Mutating a nanobody against a DUF3768 protein

The starting design is a 121-residue nanobody that sits with all three binding loops (CDRs) against the strands and loops of its target, a DUF3768 domain-containing protein from Alphaproteobacteria.

Target: MSGRDENTRACNIQAENRAAQIAALNDAFRAGASSGTFAITQGVIALGRGAVVQIMERVQSFTAFYTDNDPYGERDFGAFEWLGQLIYWKIDYYDRQMWQGSPDPADPAVTTRVLTIMLASEY

Starting nanobody: QVQLVESGGGLVQAGGSLRLSCAASGFSSSRRIVHWYRQAPGKEREWVAAISVVGGMTHYADSVKGRFTISRDNAKNTVYLQMNSLKPEDTAVYYCNVVQLLRGGDYDDYWGQGTQVTVSS

In silico complex, binder last:
Amino acid sequence: MSGRDENTRACNIQAENRAAQIAALNDAFRAGASSGTFAITQGVIALGRGAVVQIMERVQSFTAFYTDNDPYGERDFGAFEWLGQLIYWKIDYYDRQMWQGSPDPADPAVTTRVLTIMLASEY
Amino acid sequence: QVQLVESGGGLVQAGGSLRLSCAASGFSSSRRIVHWYRQAPGKEREWVAAISVVGGMTHYADSVKGRFTISRDNAKNTVYLQMNSLKPEDTAVYYCNVVQLLRGGDYDDYWGQGTQVTVSS
Repeated sequence: MSGRDENTRACNIQAENRAAQIAALNDAFRAGASSGTFAITQGVIALGRGAVVQIMERVQSFTAFYTDNDPYGERDFGAFEWLGQLIYWKIDYYDRQMWQGSPDPADPAVTTRVLTIMLASEY
Repeated sequence: QVQLVESGGGLVQAGGSLRLSCAASGFSSSRRIVHWYRQAPGKEREWVAAISVVGGMTHYADSVKGRFTISRDNAKNTVYLQMNSLKPEDTAVYYCNVVQLLRGGDYDDYWGQGTQVTVSS
């Protein structure tokens, strides 16, 4: 095996490890084990307080990740139906000042995570 | 489909005030950062202020700190720039810029047409 083949394999492993690190941070945040901001859009709020509680529970327990909806392996997006409404949730990675995107989503020290719960039409 | 409409520019005496608006349509309600930039004749475009729509975190260029305030009205999908104690140096076309974060580290950005602010001495 050439050194070039070993370097390519090592880069692929590093990319997979980085995506796994990001996914673990996203899982912990979504489940409420780490700090961050949940944002709920006006469209979801309009469904009613009971609906918001049920939708939040569905987001926190979400596990339906597969290649088509999680192509980067970061577990940063999901969709589910709630009483005929298609609900999306998305974790966005901001820098600590929320001026731009995070310079490194795998590093919590430089990242502010925001999870937005929204209607599919608001995406 | 996505549109940004700036308004509120005009002519004002030094020391006066104006409020600029950036009204957005075709965006989601929350997943954005809004920036104001300005460009004076013969100068490069410069950044002025920013607000995250989620969280309401605000940032200002040193040249406008204490005089300008950026704010949001999420119900109207509108961001405001309140400009007080205006100086002739603030004369410029002011542009609204919306950044929407995407997956995989990508982003979209959108620009309005600009609104003229002229401050006379």

Numbering runs sequentially along each chain, not by an antibody scheme. Every structure and outcome here is a computational prediction, not a laboratory measurement.

The binder's I33, H35, W47 and H59 gather around target W99, while its S52 and M57 meet M98 in the same target loop. On the target's strands, binder R31 forms a salt bridge with D92, binder V54 touches A39 and V114, and binder L101 lies against D92 and Y94. Binder R103 pairs with the target's acidic D70 and D76. This design is the first running best, and mutations carry forward only when they improve on the running best.

The first design is I33R+H35M. Should it be adopted, the target is expected to be held far more weakly. Binder I33 normally rests against target Y94, W99 and Q100, with H35 also against W99, and the variant has no reliable placement. A charge among those aromatic rings may be costly, but the two mutations cannot be judged separately.

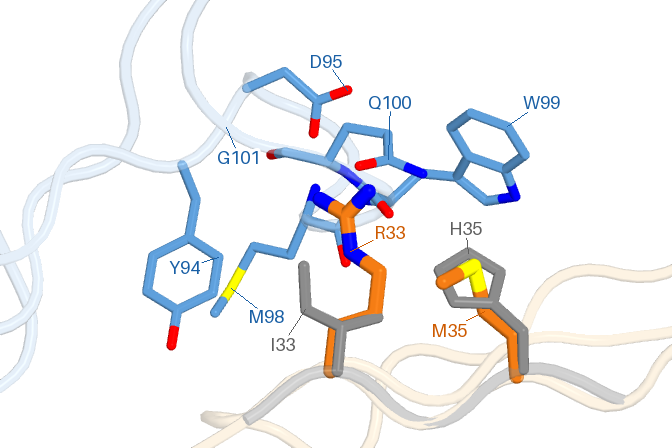
I33R+H35M laid onto the earlier pose, with old side chains in gray, new ones in orange and target residues, including Y94 and W99, in blue. Here and below, any dashes link polar atoms that lie close in one sampled model; a bond that most other predictions lack is treated as absent in the text.

For S52F+R103K, the model predicts greatly impaired binding. No dependable pose emerges. Phenylalanine may crowd target M98, and lysine, though still positive, lacks the flat, branched group with which arginine can bridge target D70 and D76 while hydrogen bonding to the N69 backbone.

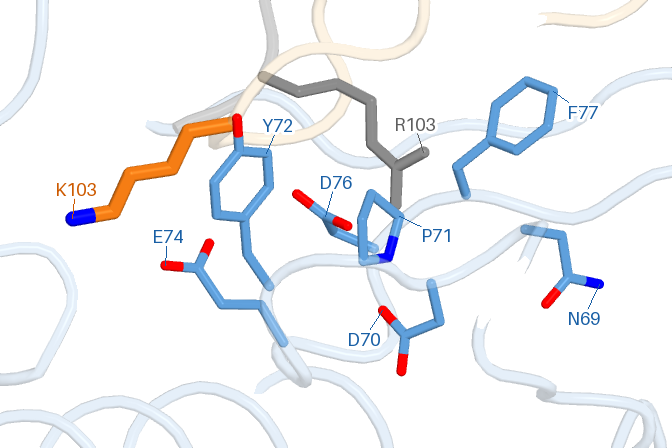
R103K beside target N69, D70, Y72, D76 and F77.

Carrying S28P+S52A, the binder is predicted to bind far worse than the running best. Binder S28 hydrogen bonds to the backbone of target E122, and S52 touches target M98, but the variant cannot be placed with confidence. Proline removes a hydroxyl and restricts the backbone, so it may distort CDR1.

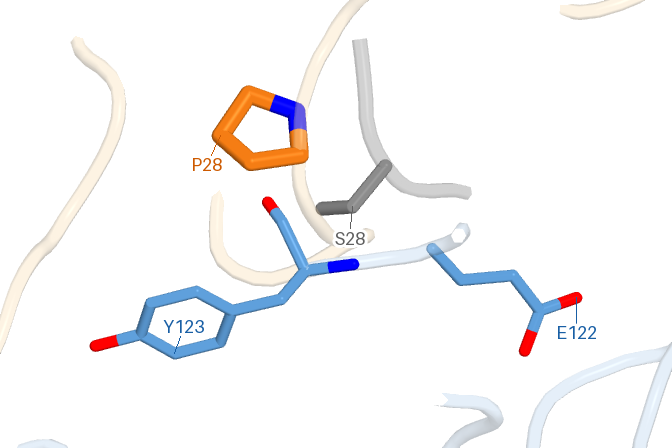
S28P laid onto the earlier pose, near target E122 and Y123.

Should S30G+R32L+V99R be adopted, the predicted hold on the target will be far weaker. Binder S30 and R32 only graze the target, and V99 makes no lasting contact, yet the pose becomes uncertain. The old contacts do not explain so large a loss.

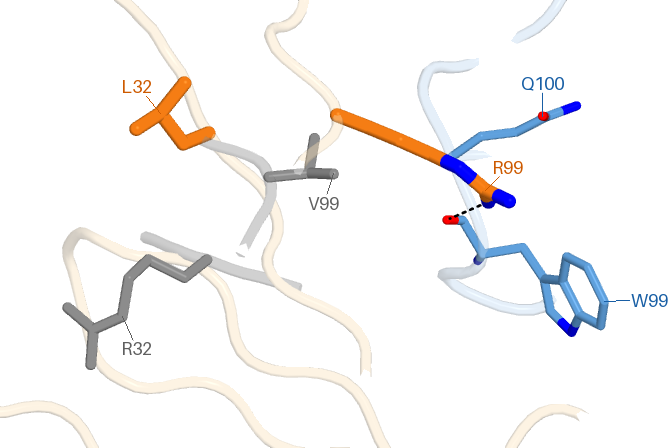
R32L+V99R with target W99 and Q100.

The model's output for G55I+L101M is improved binding. Where glycine made no lasting contact, binder I55 now leans on target M98, and M101 keeps leucine's partners, target D92, Y94 and G101. Binder I33 also reaches M98 and V99 reaches target Q100, although R31 leaves target T116 and M118. Extra nonpolar cover for M98 is a plausible benefit, but neither mutation is tested alone. This design becomes the running best.

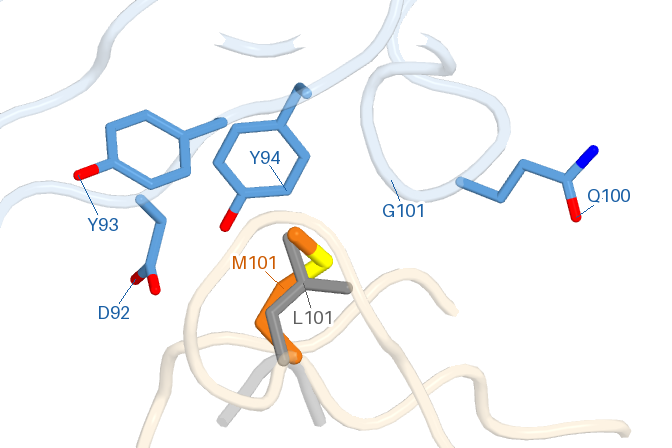
L101M beside target D92, Y94 and G101.

With R31Y+G104N, the binder is expected to bind far worse than the running best. Its salt bridge to target D92 disappears, and Y31 finds no stable partner. Binder N104 meets target Y72, but the pose shifts, taking I33 off target M98 and W99, and I55 off M98. The lost charge pair may have helped hold the binder in register.

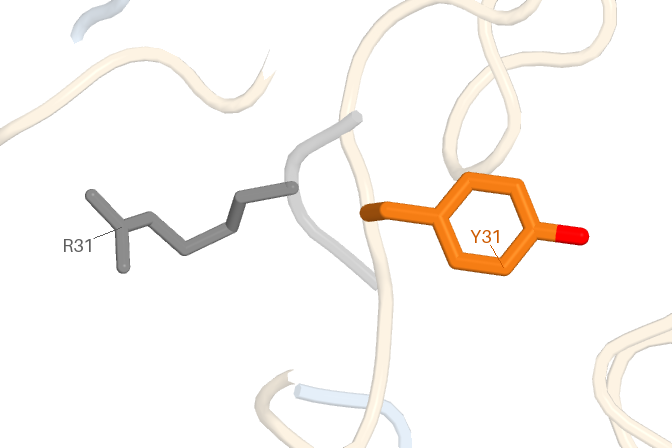
R31Y, with the old binder laid onto the new pose and no target residue near enough to draw.

Should H35R+S52R be adopted, the target is predicted to be held much more weakly. Binder R35 still touches target W99 but lacks the hydrogen bond H35 makes to its backbone. Binder R52 gains bonds to the backbones of target Q97 and M98, while I33 and M57 lose contact with M98. The new polar bonds apparently do not repay the disturbed nonpolar fit.

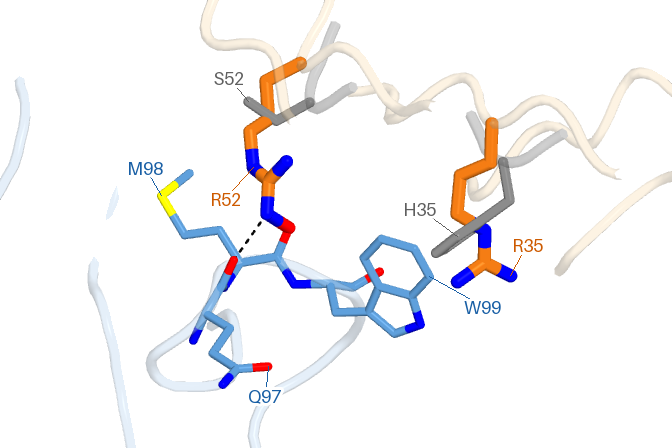
H35R+S52R beside target Q97, M98 and W99.

For H35L+V99Y, the model gives severely impaired binding. It settles on no trustworthy pose. Leucine cannot reproduce histidine's hydrogen bond to the target W99 backbone, and tyrosine may be too bulky where valine meets target Q100.

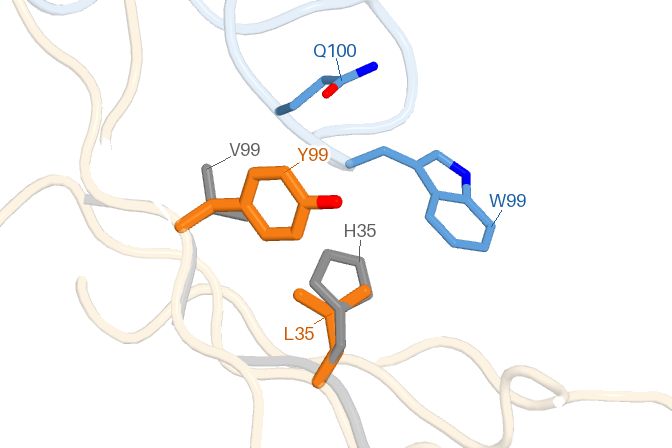
H35L+V99Y laid onto the earlier pose, near target W99 and Q100.

Carrying V99M+Y107D, the binder is computed to bind far worse than the running best. Binder M99 keeps valine's contact with target Q100. Binder Y107, however, hydrogen bonds to that glutamine and lies across it and target G101, whereas D107 only brushes G101. Losing the ring's coverage is a likely cost, though methionine may contribute.

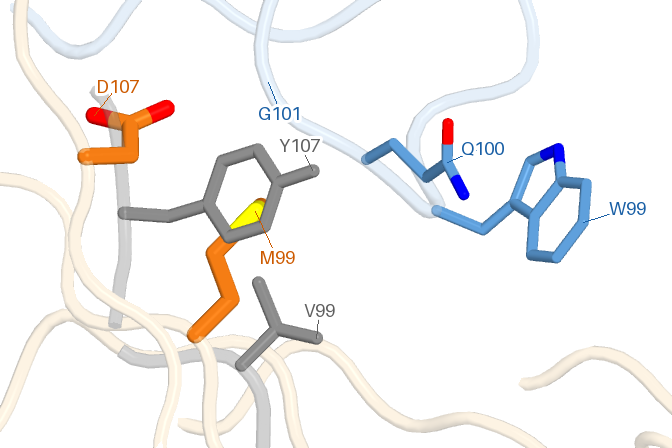
V99M+Y107D beside target W99, Q100 and G101.

Should the binder adopt Q100E+D106E, the target is expected to be held more tightly. Neither CDR3 position makes lasting contact before or after. The gains appear in CDR1, where S30 hydrogen bonds to the backbones of target E122 and Y123, and R31 bonds to Y123. Meanwhile binder I33 leaves target M98, and R103 loses a salt bridge to target E74. The effect seems indirect, perhaps through loop shape or charge. This design becomes the running best.

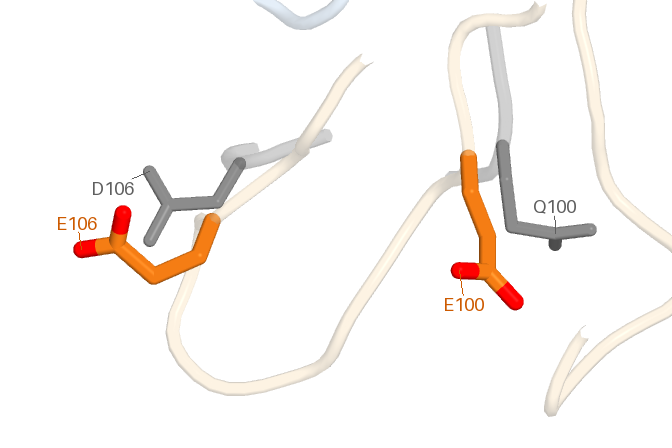
Q100E+D106E, with no target residue near enough to draw.

The prediction for R31E+I55H+V99N is greatly impaired binding. Binder E31 puts a negative charge against target D92, replacing a salt bridge with probable repulsion. Binder H55 leaves target M98 and hydrogen bonds to Y94 and T116, N99 scarcely reaches target Q100, and S30 loses its backbone bonds. Again, new hydrogen bonds seem a poor trade for the contacts surrendered.

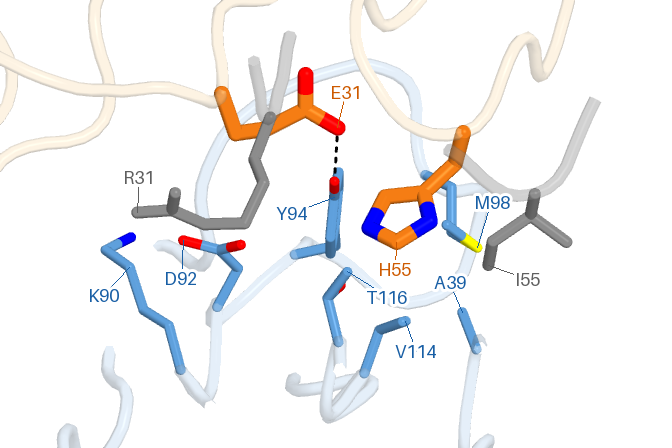
R31E+I55H among target K90, D92, Y94, M98 and T116.

Carrying S28T+S52A+M57V, the binder is predicted to bind better than the running best. Binder S28 by now only grazes target Y123, whereas T28 hydrogen bonds to the target S121 backbone. Binder A52 sits more fully against target M98 than serine does, V57 retains that contact, and H59 regains target W99, although Y107 loses its bond to target Q100. All three mutations enter the running best. S52A also appeared alongside S28P, which suggests that proline was the trouble there, though the backgrounds differ.

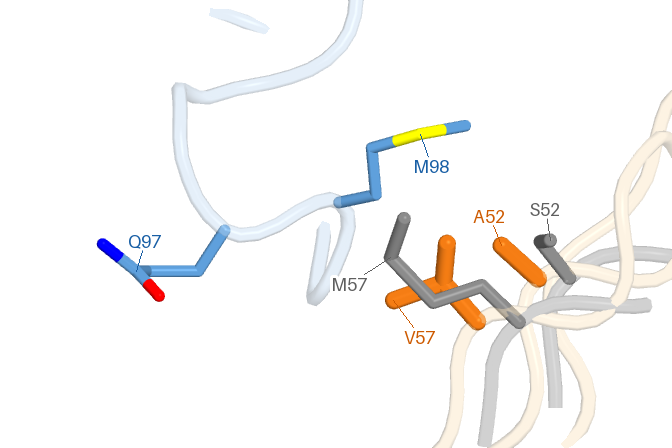
S52A+M57V beside target Q97 and M98.

Should I33W+G104L be adopted, the modelled grip will be far weaker. Binder W33 touches target Y94, M98 and W99 but gives up Q100, and L104 adds backbone hydrogen bonds to target R18 and E74. Binder A52 and I55 both lose M98, so the large ring may be displacing CDR2 from that side chain.

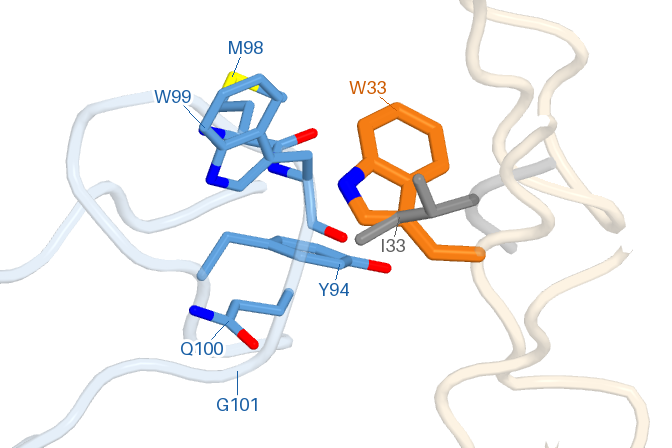
I33W among target Y94, M98, W99 and Q100.

For T28N+R31G+I33N, the model reports impaired binding. Binder N28 trades the target S121 bond for contact with Y123. Binder G31 loses the salt bridge but reaches target D92 through a backbone hydrogen bond, while N33 keeps target Y94 and bonds to the M98 and W99 backbones. These substitutes may explain why the loss is milder than in other designs that change positions 31 or 33.

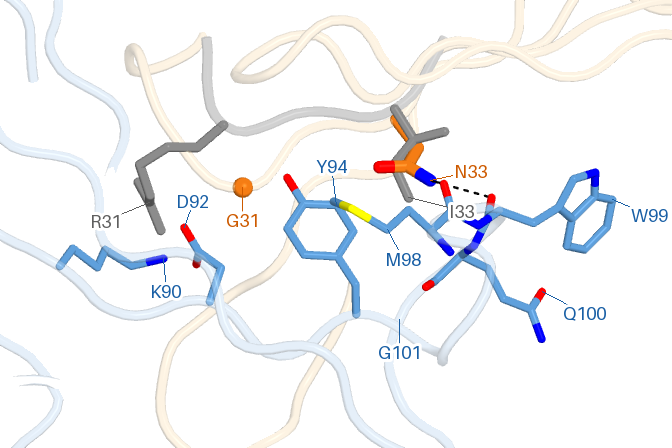
R31G+I33N beside target D92, Y94, M98 and W99.

With V54I+L102R, the binder is expected to bind far worse than the running best. Binder position 54 moves from target V114 to A39 and T116, while R102, like leucine, only skims target K90 and D92. A positive charge near K90 could be unfavorable, but these small contact changes do not explain the size of the loss.

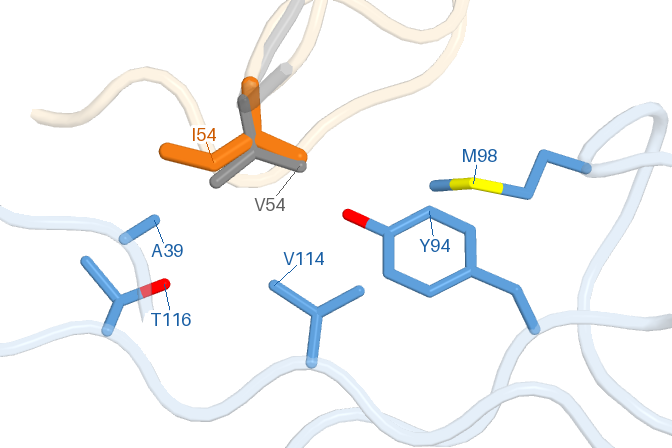
V54I near target A39, V114 and T116.

Should V54G+Y107S be adopted, the target is predicted to be held far more loosely. Both mutations shrink binder side chains that touch the target, V54 at V114 and Y107 at G101, and no convincing pose remains. Lost contact surface is a reasonable explanation.

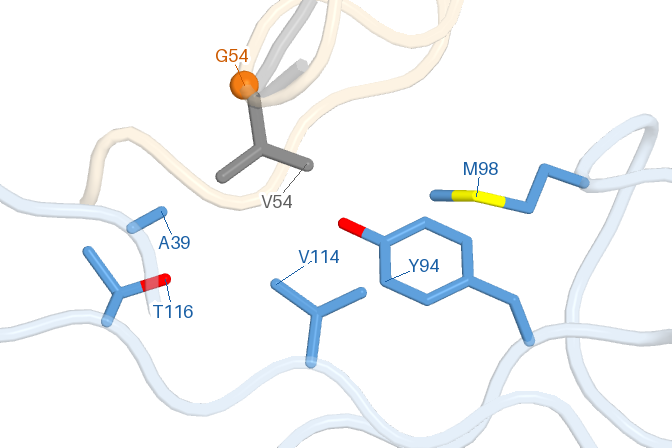
V54G laid onto the earlier pose, near target A39, V114 and T116.

The best design overall is S28T+S52A+G55I+M57V+Q100E+L101M+D106E, which has a confidently modelled interface and is predicted to bind far better than the start.

Final nanobody: QVQLVESGGGLVQAGGSLRLSCAASGFTSSRRIVHWYRQAPGKEREWVAAIAVVIGVTHYADSVKGRFTISRDNAKNTVYLQMNSLKPEDTAVYYCNVVEMLRGGEYDDYWGQGTQVTVSS

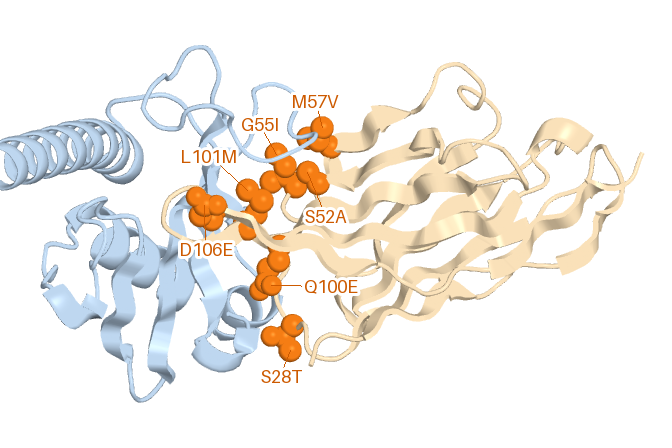
The whole final complex, with the target in pale blue, the binder in pale orange and side chains that differ from the start as orange spheres.

The predictions favor a close, largely nonpolar fit around target M98 and W99. Binder A52, I55 and V57 cover the methionine, while I33, H35, W47 and H59 surround the tryptophan, the histidines also bonding to that loop's backbone. They favor arginine at binder positions 31 and 103, the first facing target D92 and the second D70 and D76. Supporting these are a small hydroxyl side chain at binder position 28, valine at 54, an aliphatic chain such as methionine at 101 and tyrosine at 107, with glutamates at 100 and 106 helping as a pair without direct contact.

Because the mutations come in groups, these preferences are inferences. Still, the predictions argue against bulky or charged replacements at binder positions 33, 35 and 52, proline at 28, replacing either key arginine, and trimming V54 or Y107. Added hydrogen bonds are not favored when they cost the fit around the target's M98 and W99.